The starting design is a 116-residue nanobody set against a DNA-binding transcriptional regulator of the ArsR family from Actinomadura.

Target sequence: MGEPVTSQPMPAEGPVGGAATTPAGEGCEGTPAASLGAGAHEFLKALASEQRQQMLELFAGGMELSVGAVAERLGVGQSNASQQLALLRRGGLLTSRRDGKQVLYRIDSAAIDRSLTELREYLRTCCPPAD

Starting nanobody: EVKLVESGGGLVQPGGSLRLSCAASGSDFIILLMGWYRQTPGKQRDLVADITRSGLPYYGDSVKGRFTISRDNTKNTVYLQMNSLKPEDTAVYYCYGIDSRSNQYWGQGTQVTVSS

Structure prediction before any mutation:
Amino acid sequence: MGEPVTSQPMPAEGPVGGAATTPAGEGCEGTPAASLGAGAHEFLKALASEQRQQMLELFAGGMELSVGAVAERLGVGQSNASQQLALLRRGGLLTSRRDGKQVLYRIDSAAIDRSLTELREYLRTCCPPAD
Amino acid sequence: EVKLVESGGGLVQPGGSLRLSCAASGSDFIILLMGWYRQTPGKQRDLVADITRSGLPYYGDSVKGRFTISRDNTKNTVYLQMNSLKPEDTAVYYCYGIDSRSNQYWGQGTQVTVSS
Repeated sequence: MGEPVTSQPMPAEGPVGGAATTPAGEGCEGTPAASLGAGAHEFLKALASEQRQQMLELFAGGMELSVGAVAERLGVGQSNASQQLALLRRGGLLTSRRDGKQVLYRIDSAAIDRSLTELREYLRTCCPPAD
Repeated sequence: EVKLVESGGGLVQPGGSLRLSCAASGSDFIILLMGWYRQTPGKQRDLVADITRSGLPYYGDSVKGRFTISRDNTKNTVYLQMNSLKPEDTAVYYCYGIDSRSNQYWGQGTQVTVSS
């Protein structure tokens, strides 16, 4: 499980399964040993909100915003903005830093890249071999 | 690459209105944020307003309630409706945009002059 190398030769055995389309029912059943890590799980939960997706747009171009600035731009209360920002940070989409008396949020590109890589690898191991 | 083309500036009397437009062309990438800055001689550029792709606007304090920003994503165009104009609004207005690759673009600027 800890080996990222996929240099194993694909066996060139018999039938070409290309004629049958790979319907969704052939998908990822039967891979119970591979599980989604806690980091990627939190990433998906954070993205699963239209409001939080709209909130992410505010950080375009590496913009840093305080809770108050986010609340103002969304037209919501500061308590709601704070809660949503915390969910985005827990999911690794945002990071934060102190700037004097306030906390500024921004996109965490490195954490996003790690989560996307983890998700891609998980999904690629979900698909059982044909036959 | 991406080019921002501004229009709609001009001379107007105090209390009057103008509508600025800025169209983005030449981009295969989504423009996530579009908006306007303005600059008077000898001063730094100040944010006037910007708007996200989903339509979430933001306004500088000096223009709240008088200016309205909007965008048409099918035309990659942002509009600034400026009402109740004051002499203090006299400036060069610059369109800007940020695309999905974090590239930033600026227009050439359009002059707005509010004078009696």

The structures are models, and computation alone decides whether a mutation strengthens binding, weakens it or leaves it unchanged.

The nanobody, numbered sequentially along its chain, meets two target helices and a loop between them. In CDR2, Thr52 and Ser54 hydrogen-bond to target Glu57, Asp50 forms a salt bridge with target Arg73, and Tyr58 lies against target Glu72 and Arg73. At the target's loop, CDR1's Leu32 rests on Ala60, CDR3's Ile98 covers Ala60 and Gly61, and Ser102 touches Gly61.

The first round makes p.Arg53Lys in CDR2, which underperforms the starting design in silico. Arg53 only grazes target Glu57, yet the lysine variant cannot be placed reliably on the target. The positive charge is preserved, and such a faint contact does not explain the loss.

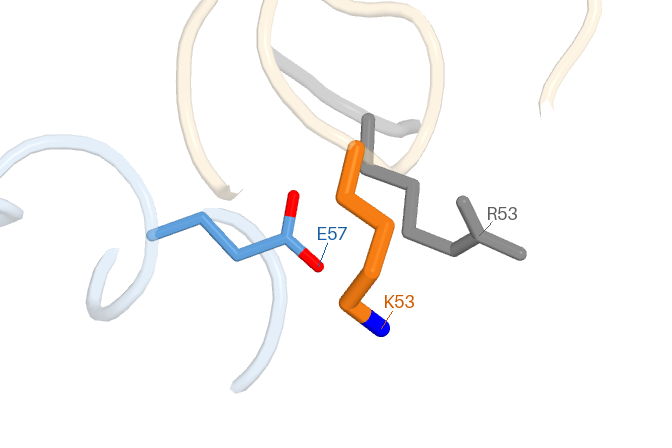
The p.Arg53Lys mutation beside target Glu57, with the old side chain gray, the new one orange and target residues blue. Each close-up shows one of several predicted models, with close polar atoms joined by dashes; some don't hold up in repeat predictions, and the text doesn't count them.

Next come p.Leu32Thr and p.Ser54Asn, which together underperform in silico. Threonine offers target Ala60 less nonpolar surface than leucine does, while asparagine changes the reach of a group that hydrogen-bonds to target Glu57. The pose becomes uncertain, and either mutation could be responsible.

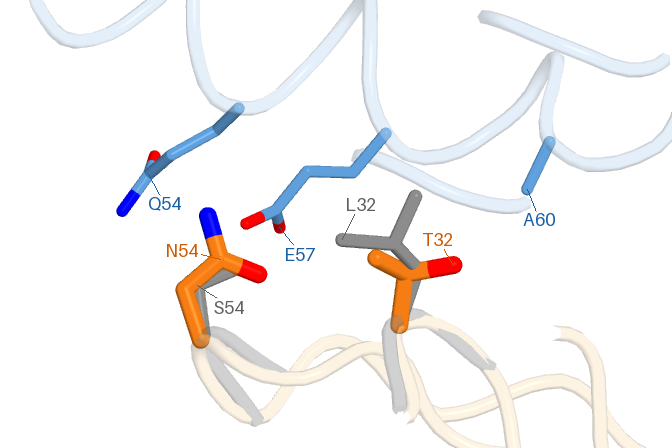
The p.Leu32Thr and p.Ser54Asn variant laid onto the earlier pose, with target Gln54, Glu57 and Ala60.

Round three tries p.Ser54Leu alone, and it underperforms in silico. Serine engages target Glu57 through both backbone and side-chain hydrogen bonds. Leucine brings a greasy branch to that carboxylate in place of a hydroxyl, which may be why no dependable pose emerges.

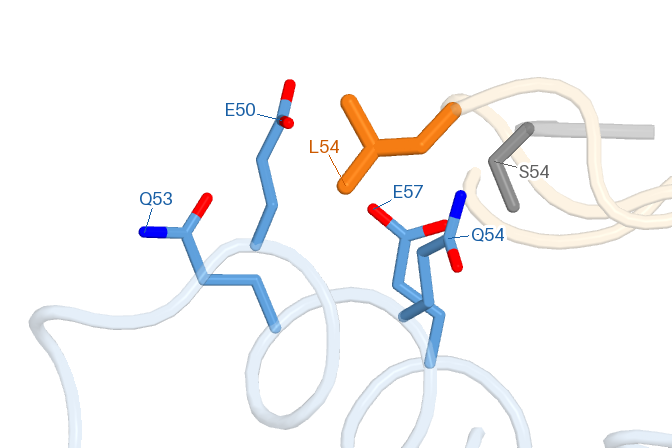
The p.Ser54Leu mutation with target Glu50, Gln53, Gln54 and Glu57.

The pairing of p.Thr52Asn with p.Ser54His also underperforms in silico. Both hydroxyls serving target Glu57 disappear, and the nanobody's placement becomes doubtful. The replacements can donate hydrogen bonds, so polarity alone appears insufficient at one or both positions.

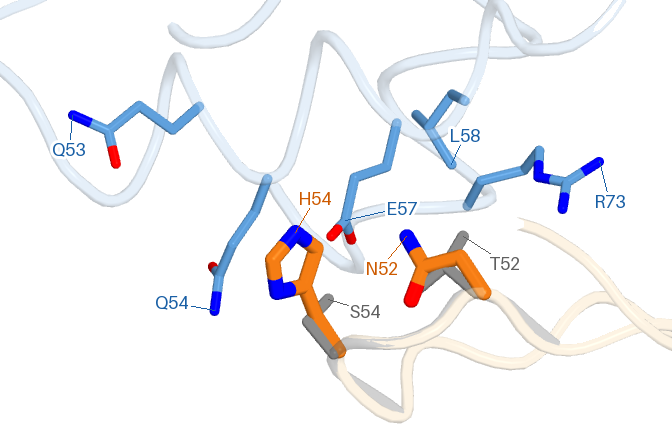
The p.Thr52Asn and p.Ser54His variant laid onto the earlier pose, with target residues including Glu57, Leu58 and Arg73.

With p.Ser54Pro and p.Ile98Pro, the design underperforms in silico. Proline has neither a hydroxyl nor a backbone NH to offer target Glu57, and in CDR3 it replaces the side chain covering target Ala60 and Gly61. No clear pose results, and the two effects cannot be separated.

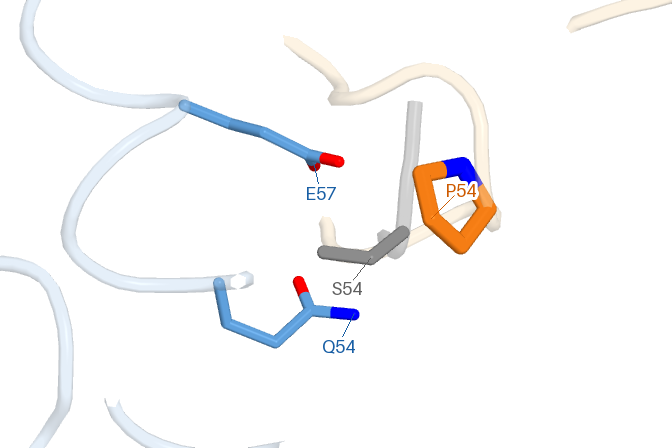
The p.Ser54Pro mutation with target Gln54 and Glu57.

Round six brings p.Ser54Gly, which underperforms in silico and leaves the pose unresolved. Glycine cannot crowd anything, so bulk cannot account for every result at this position. Losing the hydroxyl that meets target Glu57 is a likelier common cause, though glycine may also loosen the loop.

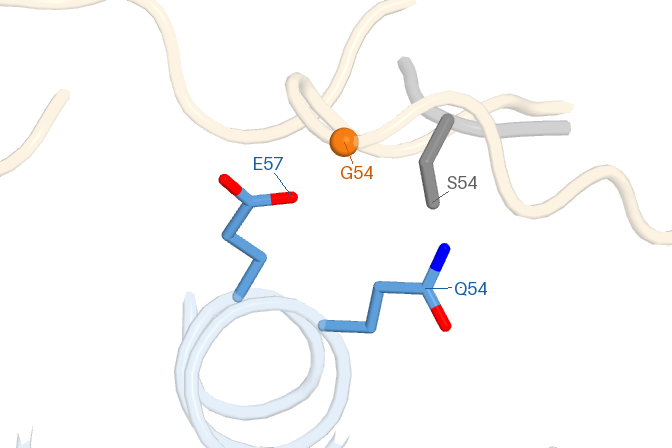
The p.Ser54Gly mutation with target Gln54 and Glu57.

At the neighboring contact, p.Thr52Tyr underperforms in silico. Threonine both nestles against target Glu57 and hydrogen-bonds to it. Tyrosine carries its hydroxyl at the far end of a ring, probably too far out to do the same job, and the model finds no convincing placement.

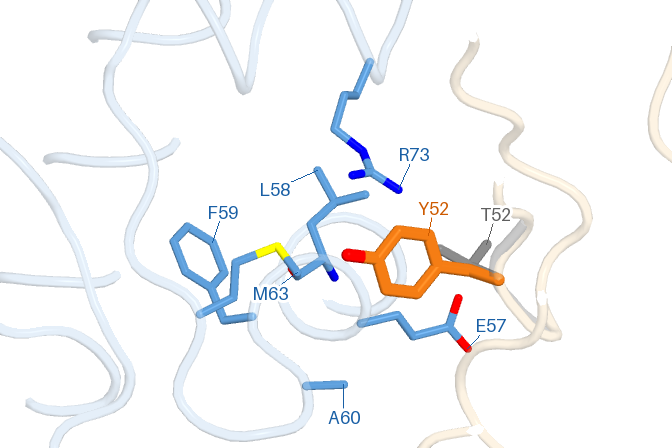
The p.Thr52Tyr variant laid onto the earlier pose, with target residues including Glu57, Leu58 and Ala60.

Combining p.Ser54Tyr with p.Ser102Thr gives a design that underperforms in silico. A large ring replaces the small donor at target Glu57, and the residue touching target Gly61 gains a methyl group. The pose is unreliable. Earlier results make binder position 54 the suspect, but Thr102 is not tested alone.

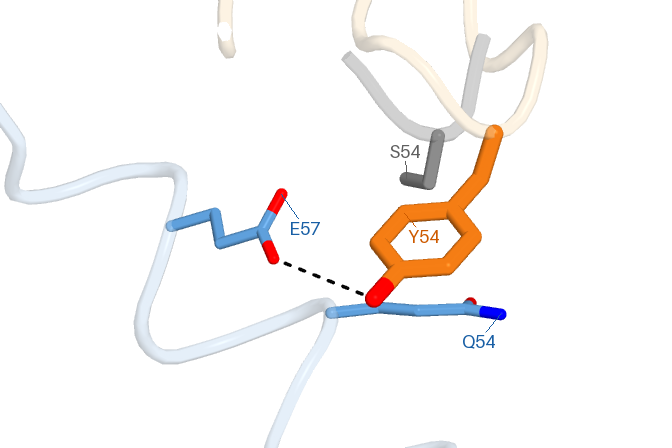
The p.Ser54Tyr mutation with target Gln54 and Glu57.

In round nine, p.Thr52Asn and p.Tyr58Glu underperform in silico, without a trustworthy pose. One alters a hydrogen-bond partner of target Glu57. The other swaps the ring lying on target Glu72 and Arg73 for a negative charge, which could attract the arginine but repel the glutamate. The starting design remains the running best.

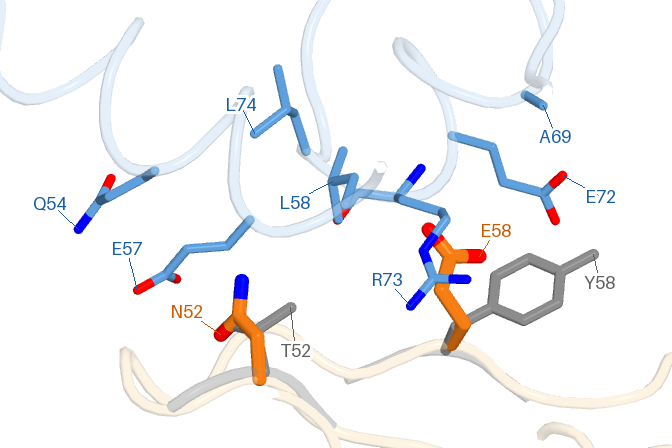
The p.Thr52Asn and p.Tyr58Glu variant laid onto the earlier pose, with target residues including Glu57, Glu72 and Arg73.

Back in CDR1, p.Leu32Ile outperforms the starting design in silico and becomes the running best. Where leucine touches only target Ala60, isoleucine reaches target Glu57 too. Branching closer to the backbone seems to give a better fit while keeping the side chain nonpolar.

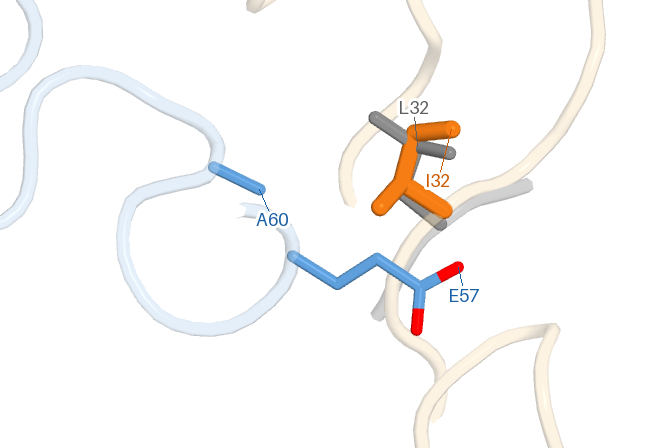
The p.Leu32Ile mutation with target Glu57 and Ala60.

Added to that design, p.Leu56Phe and p.Tyr58Phe underperform in silico. In the running best, binder Leu56 touches target Leu74, and Tyr58 now hydrogen-bonds to target Glu72. The phenylalanines keep the packing at both sites, but that hydrogen bond goes with the hydroxyl. Its loss or the extra bulk at binder position 56 could be the cost.

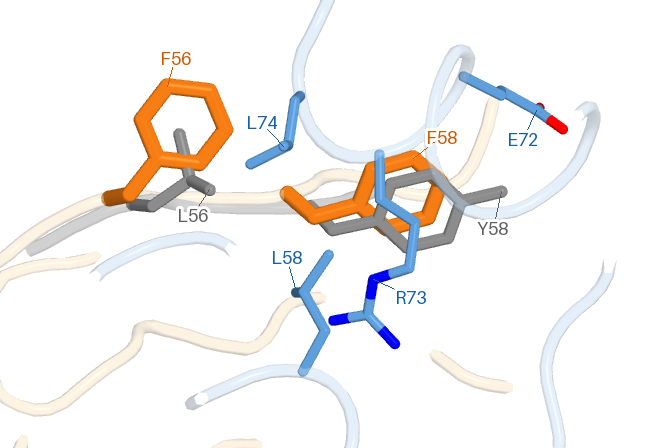
The p.Leu56Phe and p.Tyr58Phe mutations with target Leu58, Glu72, Arg73 and Leu74.

Round twelve introduces p.Pro57Asn in CDR2, which outperforms the running best in silico and is carried forward. Old and new residues alike only brush target Arg73, but their neighbors shift. Binder Ser54 now meets target Gln54, and binder Leu56 adds target Gln54 and Leu58, while Tyr58 loses its hydrogen bond to target Glu72. Removing proline's constraint plausibly lets the loop settle against the helix.

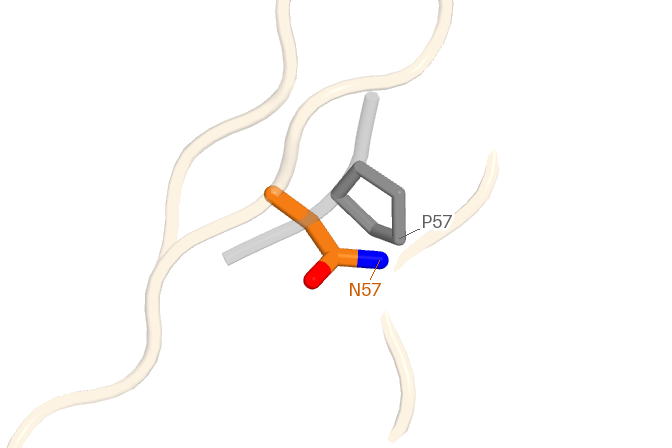
The p.Pro57Asn mutation, with no target residue close enough to be drawn.

One position earlier, p.Leu56Pro underperforms in silico by a wide margin. Leucine spans target Gln54, Leu58 and Leu74. Proline no longer reaches Leu58, and binder Ser54 also loses touch with target Gln54. A shorter side chain and a stiffer backbone apparently undo much of the packing just gained.

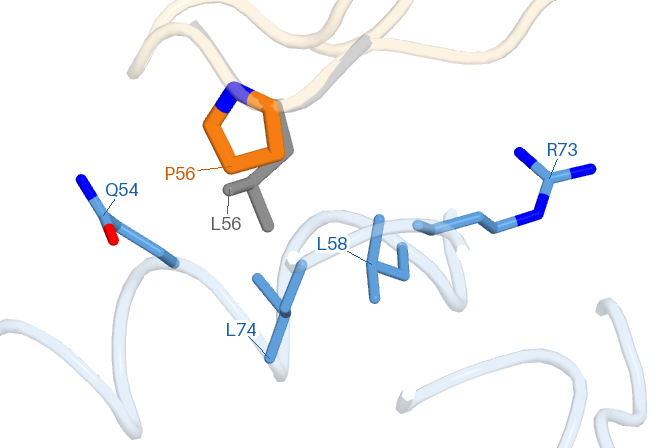
The p.Leu56Pro mutation, with the old binder laid onto the new pose, beside target Gln54, Leu58, Arg73 and Leu74.

Together, p.Leu33Ile and p.Tyr58Gly outperform the running best in silico, and both stay. In CDR1, Leu33 has no consistent target contact, whereas Ile33 rests on target Ala60. Gly58 gives up the ring's packing and only skims target Arg73, while binder Thr52 gains target Leu58. The tyrosine is thus dispensable in this setting, though neither mutation can claim the gain alone.

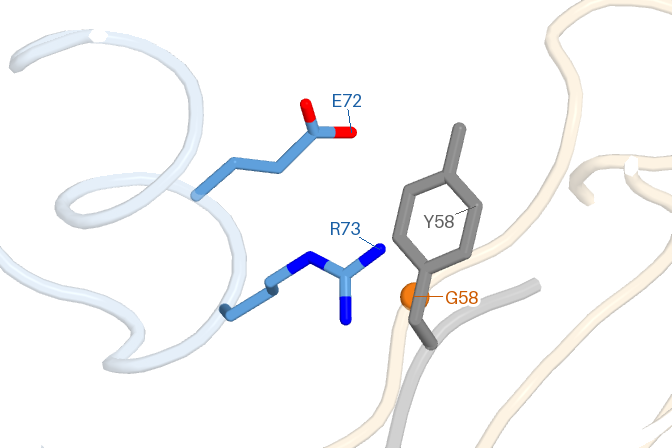
The p.Tyr58Gly mutation with target Glu72 and Arg73.

Round fifteen adds p.Tyr59Val and p.Gln104His, and the result outperforms the running best in silico and replaces it. In CDR2, Tyr59 has no lasting contact, but Val59 hydrogen-bonds to target Glu72 through its backbone. In CDR3, Gln104 scarcely reaches target Gly61, whereas His104 lies against it and hydrogen-bonds to its backbone. Binder Ile33, Leu56 and Ile98 also gain target Leu58, Arg73 and Met63, respectively. The interface appears to close up, with the credit undivided between the two mutations.

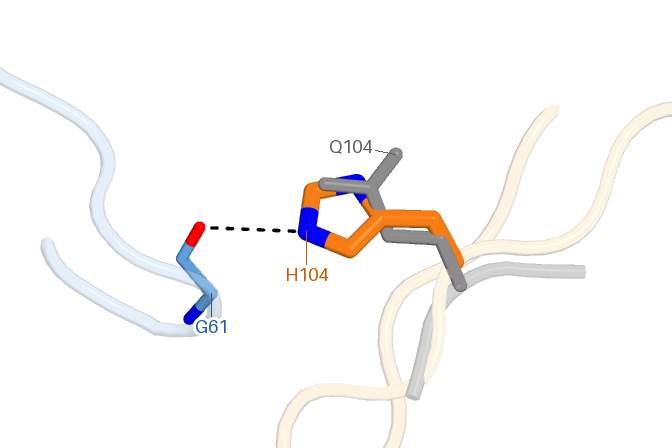
The p.Gln104His mutation with target Gly61.

This design is the best overall, carrying p.Leu32Ile, p.Leu33Ile, p.Pro57Asn, p.Tyr58Gly, p.Tyr59Val and p.Gln104His. It far outperforms the start in silico, and its interface is predicted with confidence.

Final nanobody: EVKLVESGGGLVQPGGSLRLSCAASGSDFIIIIMGWYRQTPGKQRDLVADITRSGLNGVGDSVKGRFTISRDNTKNTVYLQMNSLKPEDTAVYYCYGIDSRSNHYWGQGTQVTVSS

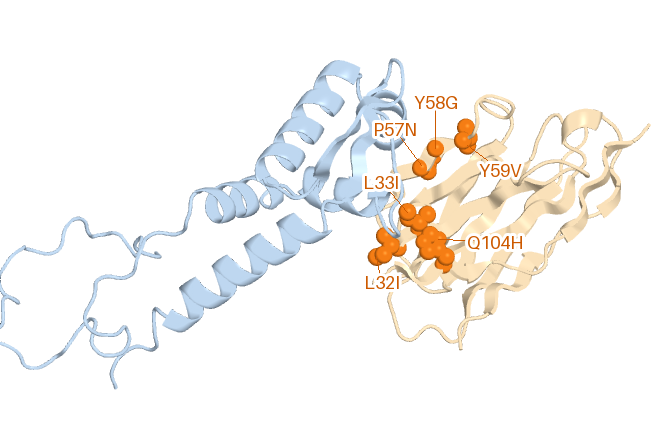
The whole final complex, with the target pale blue, the binder pale orange and side chains that differ from the start as orange spheres.

For this target, the predictions favor small hydroxyl side chains at binder positions 52 and 54, both directed at target Glu57. They favor branched nonpolar residues around that anchor: Ile32 and Ile33 over target Ala60, Ile98 along target Ala60, Gly61 and Met63, and Leu56 across target Gln54, Leu58, Arg73 and Leu74. Polar contacts complete the modelled interface, with Asp50 paired to target Arg73, framework Lys64 and the Val59 backbone to target Glu72, and His104 to the backbone of target Gly61.

The predictions prefer asparagine to proline at binder position 57 and allow glycine at 58, at least alongside Ile33. They weigh against replacing Ser54, putting a large ring at position 52, trading Arg53 for lysine and, especially, placing proline at position 56.